# Designing a minibinder against a Mur ligase C-terminal domain

The surface covered by the binder combined an exposed β-strand edge with a neighboring hydrophobic patch bordered by charged side chains. It belonged to a Mur ligase C-terminal domain-containing protein from a Burkholderiaceae bacterium.

Target sequence: MAALGGVRYLVLGDMGEVGSQGPAFHHEIGKYAAQCGIEHFITIGSLTQESHKAYLSNRPTGDARHFDDMDSLNTELVQNLCKFDDRNLYILVKGSRFMRMERVAQALVKGVNSCS

Starting binder, 68 residues: QEEEEEYLEIKMVKFAISKLDEIMRSNKSDDSIVIIVVDEDGNIYFLFRSGTLWIIYPDGSIVRIRLQ

Structure prediction before any mutation:
């Protein structure tokens, strides 16, 4: 079910350290995001590549993008958000400490304030 | 040990999505963009364009702060 009056972005960086179950856990979250109907699924990192694949396998019509570097992710995300018109956007950002995902939130705050 | 920590972080994401959906359902504000961040302890931060900050703790309790 689509969000009531809103659009959800999930921006996900690698979670946890490399372990034998890492790919399976990241697969699980990608599948979960698809099942929840997350409208835009943005990933960065090696383990979240599995999340990206799982999302599309479970929601083939979903919008999913995988990035190799933070600058490219932030640039594209800000540009896309500046194009939104009259629906509420909810952007959820998560990753482990070493992904330093706060950089996404910082870029969003600066970029959103600059859209106008 | 590392696998248990990865599983906890997955649970944090699922919990955050659930809280986001609750907030979206009840949100009547005119904020067009809300940024949600989950920290290492599972605290969820909702950053509203209006300058309000909500902190949702793992136990579900909420603190609301006006950033001025």

The binder's first helix lay across the target's Met15, Phe25, Ile29, Tyr32 and Leu92, while its first strand paired with the target strand running from Leu89 to Val93. All structures and binding outcomes here were computed predictions, and none was measured in an experiment. Each variant was made from the running best, initially the starting binder, and compared with it.

## 1. Asp21Asn

The binder's Asp21, on the helix, formed a salt bridge with the target's Arg8. With Asp21Asn, the binder was predicted to bind about as well as before, and the change was not kept. Asparagine still hydrogen-bonded to Arg8, suggesting that a neutral polar partner could stand in for the charge.

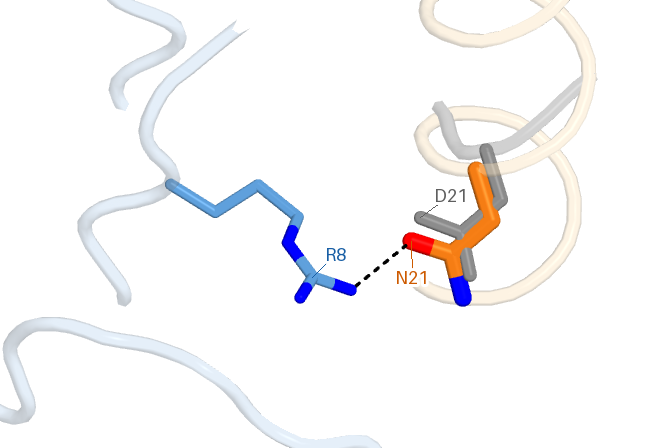
Asp21Asn beside the target's Arg8, with the old side chain in gray, the new one in orange and target residues in blue. Here and below, any dashes link polar atoms that lie close in one sampled model; the description keeps to bonds found in a majority of the models.

## 2. Glu40Gly

Glu40, in the loop after the binder's first strand, rested against the target's Arg97 and formed a salt bridge with it. Of the running best and Glu40Gly, the better predicted binder was the running best. Glycine made no steady contact, and the binder's Glu9 lost its hydrogen bond to the backbone of target Gly16. Losing the charge pair and loosening the loop probably both mattered.

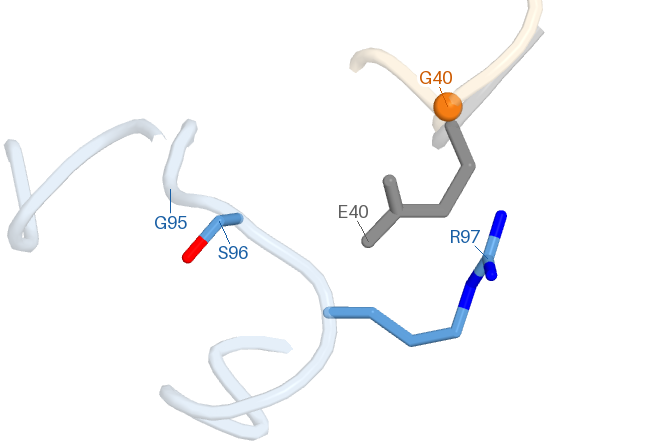
Glu40Gly near the target's Gly95, Ser96 and Arg97.

## 3. Glu2Ala/Ile36Pro

The binder's Glu2 only grazed the target's Glu17. Its Ile36 packed against target Tyr90, Ile91 and Leu92 and made backbone hydrogen bonds with Ile91 and Val93. The predicted effect of Glu2Ala/Ile36Pro on binding was strongly unfavorable, and the binder could not be placed reliably. Proline lacks the backbone NH needed for that pairing, making Ile36Pro the likelier cause, although it was not tested alone.

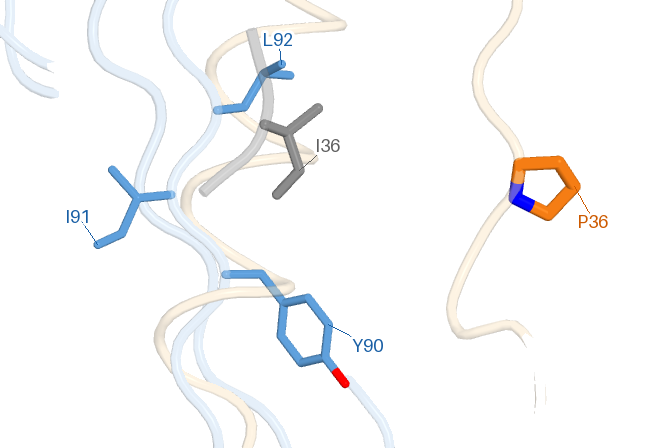
Ile36Pro with the target's Tyr90, Ile91 and Leu92, the variant overlaid on the earlier design's pose.

## 4. Glu9Trp/Ala16Glu

On the binder's helix, Glu9 formed a salt bridge with target Lys94, hydrogen-bonded to the Gly16 backbone and touched Met15 and Ser96. The binder's Ala16 sat against target Leu92. As a result of Glu9Trp/Ala16Glu, much predicted affinity was lost, and no trustworthy arrangement of the complex emerged. Either change could have been responsible: one replaced a polar anchor with a bulky ring, and the other put a charge against a hydrophobic side chain.

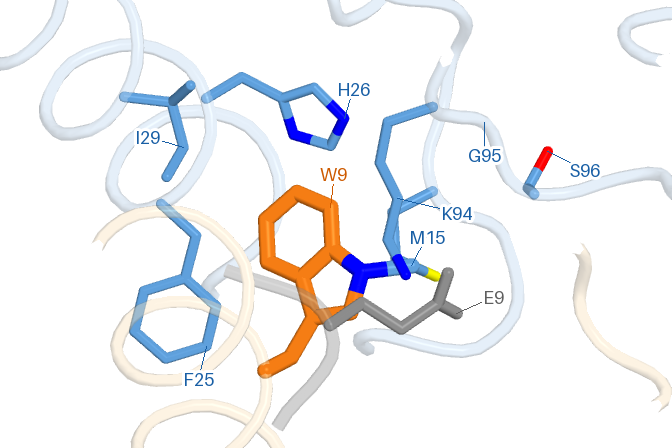
Glu9Trp among the target's Met15, Phe25, Lys94 and Ser96.

## 5. Asp21Glu

The binder's Asp21 still held its salt bridge with target Arg8. With Asp21Glu, the modelled complex seemed more tightly bound, and this became the running best. The salt bridge remained, and the binder's Met24 gained contact with target Leu4, although its Glu9 lost the hydrogen bond to target Gly16. Since removing the charge had mattered little, the benefit plausibly came from glutamate's longer reach.

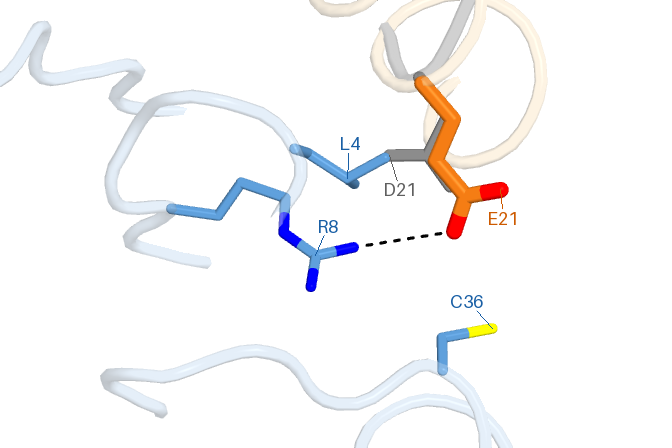
Asp21Glu with the target's Leu4, Arg8 and Cys36.

## 6. Val37Tyr

Val37, on the binder's first strand, scarcely reached the target's Val93 and Ala105. Against the running best, Val37Tyr was predicted to bind tighter, and it was carried forward. Tyrosine packed against target Val93, Met101 and Glu102, and the binder's Glu9 gained a hydrogen bond to target Ser96. The ring apparently filled space that valine had left empty between the target's strand and helix.

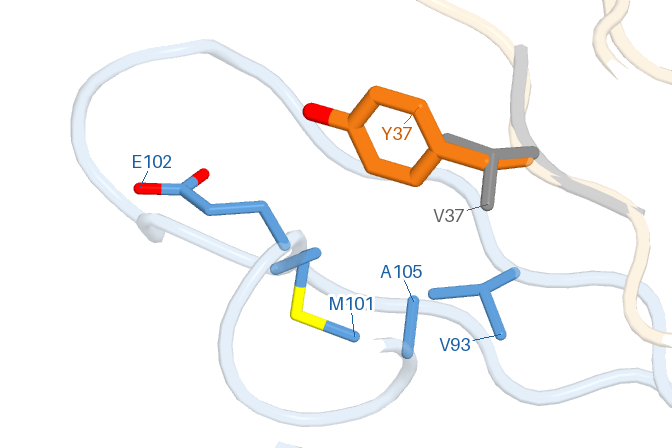
Val37Tyr with the target's Val93, Met101, Glu102 and Ala105.

## 7. Glu3Asp/Glu6Val

Near the start of the binder's helix, Glu3 now only brushed target Gln21 and Phe25, while Glu6 lay against Val18 and Phe25. With Glu3Asp/Glu6Val, the binder ended up with better predicted binding, and both changes were kept. Asp3 nestled against target Gly19 and Gln21, hydrogen-bonding to Ser20 and to the backbone of Ser20 and Gln21. Val6 met target Met15 and Phe25. A short hydrogen-bond acceptor and a nonpolar side chain each seemed suited to their surroundings, but their contributions could not be separated.

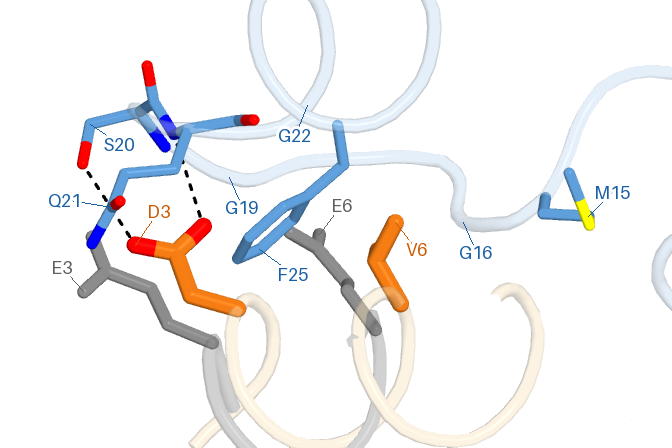
Glu3Asp/Glu6Val near the target's Met15, Gly19, Ser20, Gln21 and Phe25.

## 8. Val38Leu

The binder's Val38 paired through its backbone with target Val93 and packed against Lys94. Between Val38Leu and the running best, the prediction favored the running best by a wide margin. Leucine kept those contacts and also reached target Leu92, but the binder's Met12 lost target Lys94 and its Val13 lost target Met15. The larger side chain may have wedged the helix away from the target.

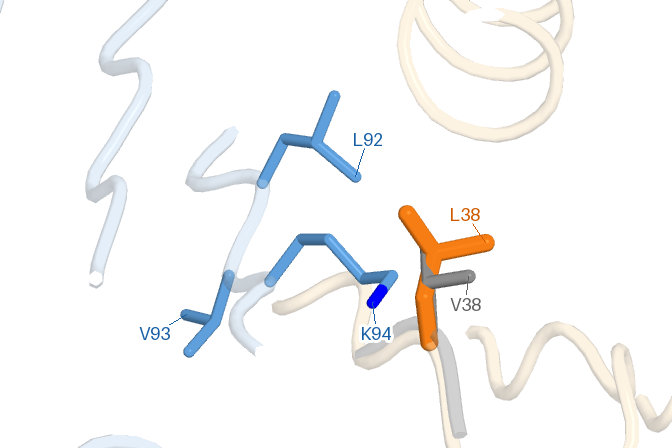
Val38Leu beside the target's Leu92, Val93 and Lys94.

## 9. Ala16Trp

The binder's Ala16 faced target Leu92 from the middle of the helix. The computed effect of Ala16Trp on binding was strongly unfavorable. Tryptophan still touched Leu92, and the binder's Ile17 and Ser18 gained contacts, the latter a hydrogen bond to target Tyr32. However, binder residues Glu9, Met12 and Arg25 lost their packing against target Ser96, Lys94 and Leu4, respectively. The ring probably shifted the helix for lack of room.

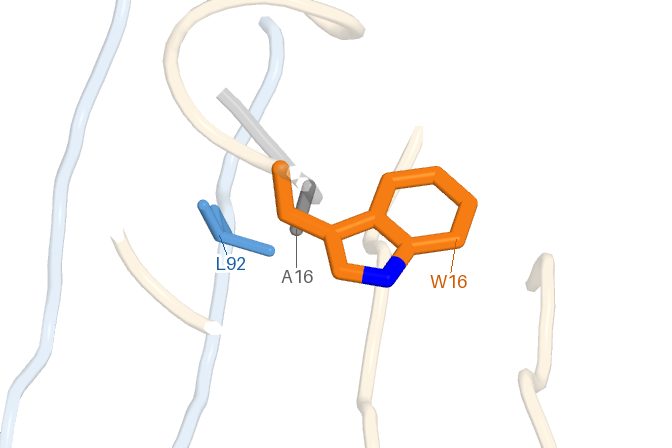
Ala16Trp against the target's Leu92.

## 10. Asp3Glu/Ile10Val/Leu20Val/Ile33Val

On the binder's helix, Asp3 hydrogen-bonded to target Ser20 and Gln21, Ile10 touched Met15, Phe25 and Ile29, and Leu20 touched Arg8 and Tyr90. Its strand residue Ile33 met target Leu89 and Val112. These changes together cost predicted affinity and were dropped.

Glu3 retained only packing against target Gln21. The valines kept their predecessors' partners, and Val33 added target Leu81. Elsewhere, the binder's Glu9 lost its hydrogen bond to target Ser96, and its Val13 lost target Met15. Missing hydrogen bonds and thinner hydrophobic packing were both plausible causes.

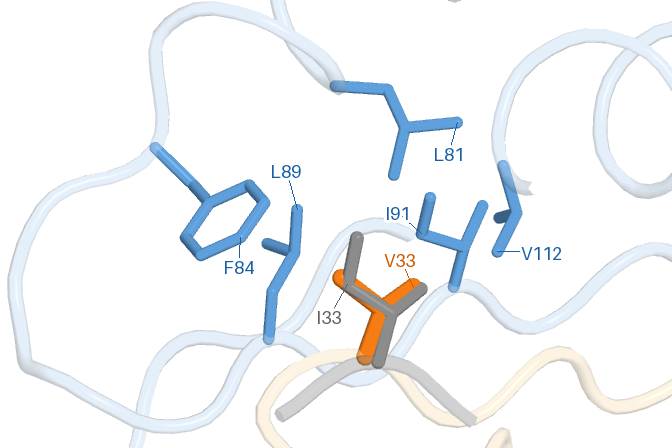
Ile33Val among the target's Leu81, Phe84, Leu89, Ile91 and Val112.

## 11. Glu2Pro/Leu20Met/Ser32Arg/Ile35Pro

The binder's Glu2 now touched target Val18, and its Leu20 touched Arg8 and Tyr90. Its loop residue Ser32 paired with the backbone of target Leu89, while its strand residue Ile35 met Ala105, Leu108 and Val109. With this set of changes, the modelled complex seemed more tightly bound and became the running best.

Met20 added target Leu92, and Arg32 added a hydrogen bond to the target's Phe84 backbone. Pro2 made little contact, and Pro35 kept only target Leu108. The binder's Glu9 regained its bond to target Gly16, its Glu21 and Arg25 gained packing on target Arg8 and Ala2, and its Val6 lost target Met15. No single change could be credited. Proline was perhaps tolerated at 35 because, unlike 36, that position made no backbone hydrogen bonds to the target.

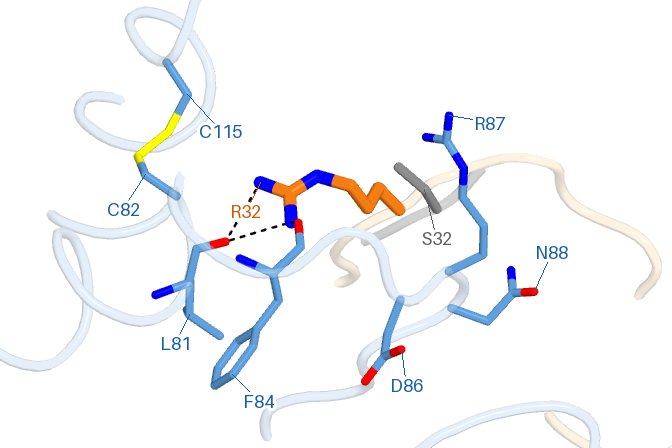
Ser32Arg near the target's Leu81, Phe84, Asp86 and Asn88.

## 12. Pro2Tyr/Met20Val/Ile33Met/Pro35Met

The binder's Pro2 skimmed the target loop from Glu17 to Gly19, and its Met20 touched Arg8, Tyr90 and Leu92. On its strand, Ile33 met target Leu81, Leu89, Ile91 and Val112, and Pro35 met Leu108. This variant was predicted to bind far more weakly than the running best.

Tyr2 remained peripheral, Val20 lost target Leu92, and Met33 lost target Leu81, although Met35 added target Ala105 and Val109. The binder's Glu21 and Arg25 also lost packing against the target's N-terminal region. Valine at 20 may have been too short, as in variant 10, but neither variant isolated it.

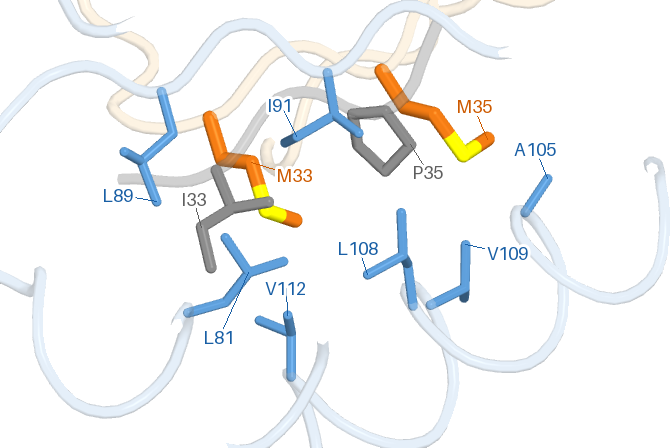
Ile33Met/Pro35Met with the target's Leu81, Leu89, Ile91, Ala105, Leu108, Val109 and Val112.

## 13. Tyr7Ile/Ile10His/Ile36Glu/Val38Ile

The binder's Tyr7 and Ile10 both leaned on target Phe25, with Ile10 also touching Met15 and Ile29. Its Ile36 and Val38 paired with the target strand and packed along it. With these changes, the binder ended up with far worse predicted binding and no dependable position on the target. Polar side chains at the hydrophobic positions 10 and 36 were likely culprits, though added bulk at 38 may have contributed.

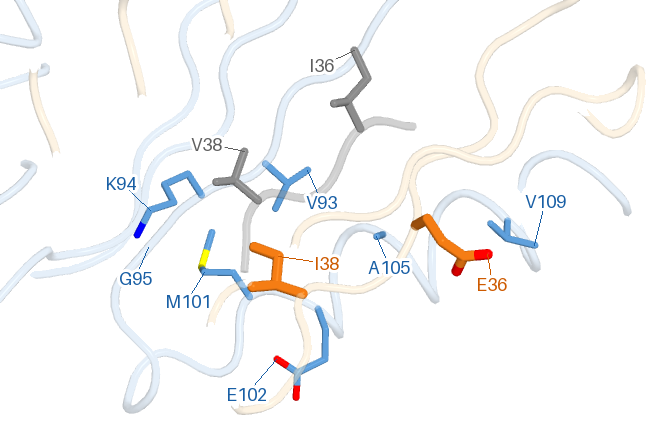
Ile36Glu/Val38Ile near the target's Val93, Lys94 and Met101, the variant overlaid on the earlier design's pose.

## 14. Arg25Met

Arg25, late in the binder's helix, lay against target Ala2 and Leu4. Of Arg25Met and the running best, neither was predicted to bind better, so arginine stayed. Methionine kept only the Leu4 contact, suggesting that neither the charge nor the contact with Ala2 contributed much.

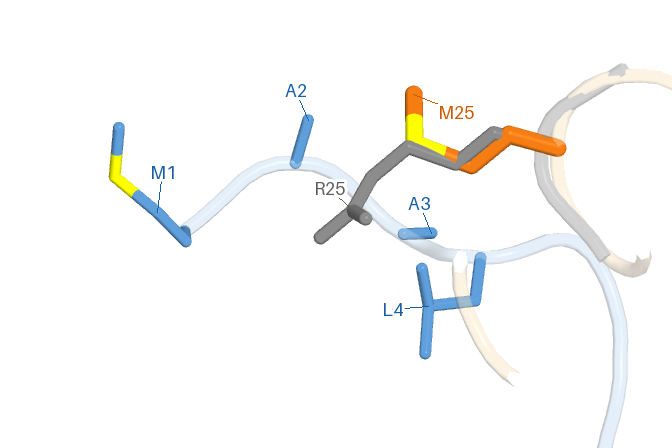
Arg25Met beside the target's Met1, Ala2, Ala3 and Leu4.

## 15. Asn27Gln

The binder's loop residue Asn27 made only glancing contact with target Tyr90. Asn27Gln had essentially no predicted effect on binding and was not kept. Glutamine came no closer to real packing, so the extra length apparently offered nothing.

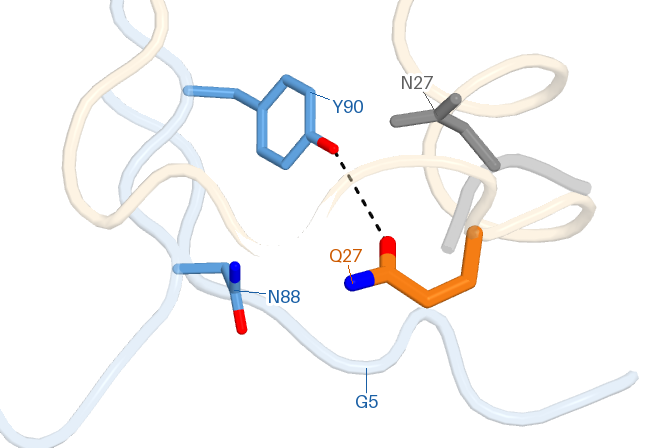
Asn27Gln near the target's Gly5, Asn88 and Tyr90.

## 16. Met24Trp

The binder's helix residue Met24 fitted among target Leu4, Gly6, Arg8 and Tyr90. As a result of Met24Trp, predicted affinity was lost, and methionine stayed. Tryptophan exchanged target Leu4 for Gly5. The binder's Glu21 lost its packing on target Leu4 and Arg8, and its Arg25 lost target Ala2. The rigid ring probably displaced the target's N-terminal loop, which flexible methionine had accommodated.

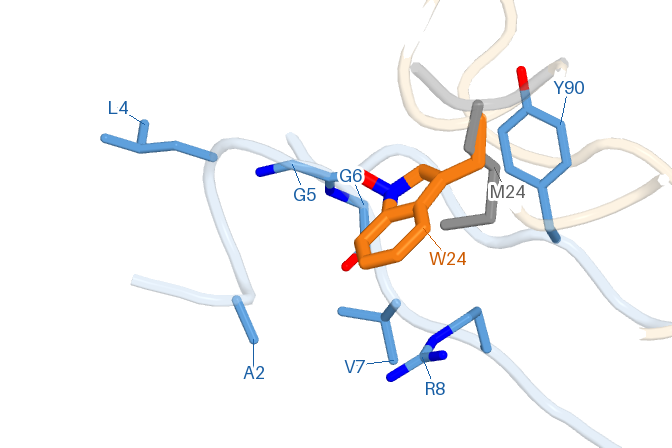
Met24Trp among the target's Leu4, Gly5, Gly6, Arg8 and Tyr90.

## 17. Val6Leu

The binder's Val6 now rested on target Gly16 and Phe25. With Val6Leu, the modelled complex seemed just as tightly bound, and valine was retained. Leucine touched target Met15 and Phe25, while the binder's Arg25 lost target Ala2. This site seemed to accept either aliphatic side chain.

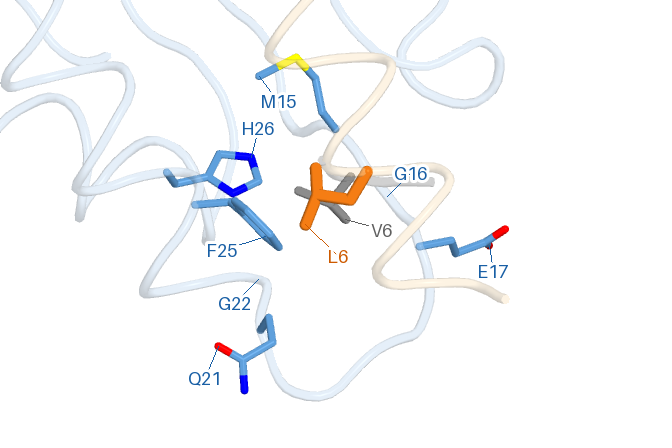
Val6Leu near the target's Met15, Gly16 and Phe25.

## The final design and what the target favored

The best design overall was variant 11, which carried Glu2Pro/Glu3Asp/Glu6Val/Leu20Met/Asp21Glu/Ser32Arg/Ile35Pro/Val37Tyr. It was predicted to bind far better than the starting binder, with a confidently modelled interface.

Final sequence: QPDEEVYLEIKMVKFAISKMEEIMRSNKSDDRIVPIYVDEDGNIYFLFRSGTLWIIYPDGSIVRIRLQ

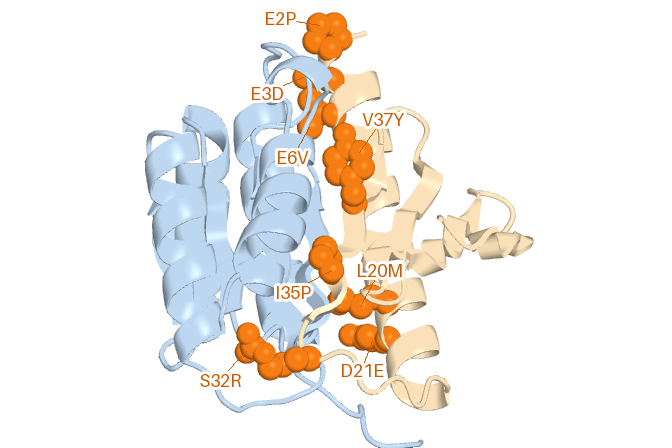
The final complex, with the target in pale blue, the binder in pale orange and side chains that differ from the start as orange spheres.

The predictions favored a binder strand paired with target Leu89, Ile91 and Val93 through binder positions 32, 34, 36 and 38. Along it they favored isoleucine at 33 and 36, compact valine at 38, and tyrosine at 37 reaching toward target Met101 and Glu102.

On the binder's helix, the preferred design placed nonpolar residues at 6, 10 and 13 over the target's Met15, Phe25 and Ile29 patch. It had a small residue at 16 against target Leu92 and flexible methionines at 20 and 24 beside target Tyr90. Acidic binder residues lined the rim: Asp3 at target Ser20 and Gln21, Glu9 at Lys94, Glu21 at Arg8 and Glu40 at Arg97. The support for positions 3, 9, 10, 20, 33 and 36 came only from combined changes, and position 13 was never varied.

The predictions argued against extra bulk at binder positions 16, 24 and 38, and against glycine at 40. With less certainty, they also disfavored proline at 36 and polar side chains at 10 or 36. The substitutions at 25 and 27 made little difference. Added bulk helped where it appeared to fill a gap, and hurt where it cost neighboring residues their contacts.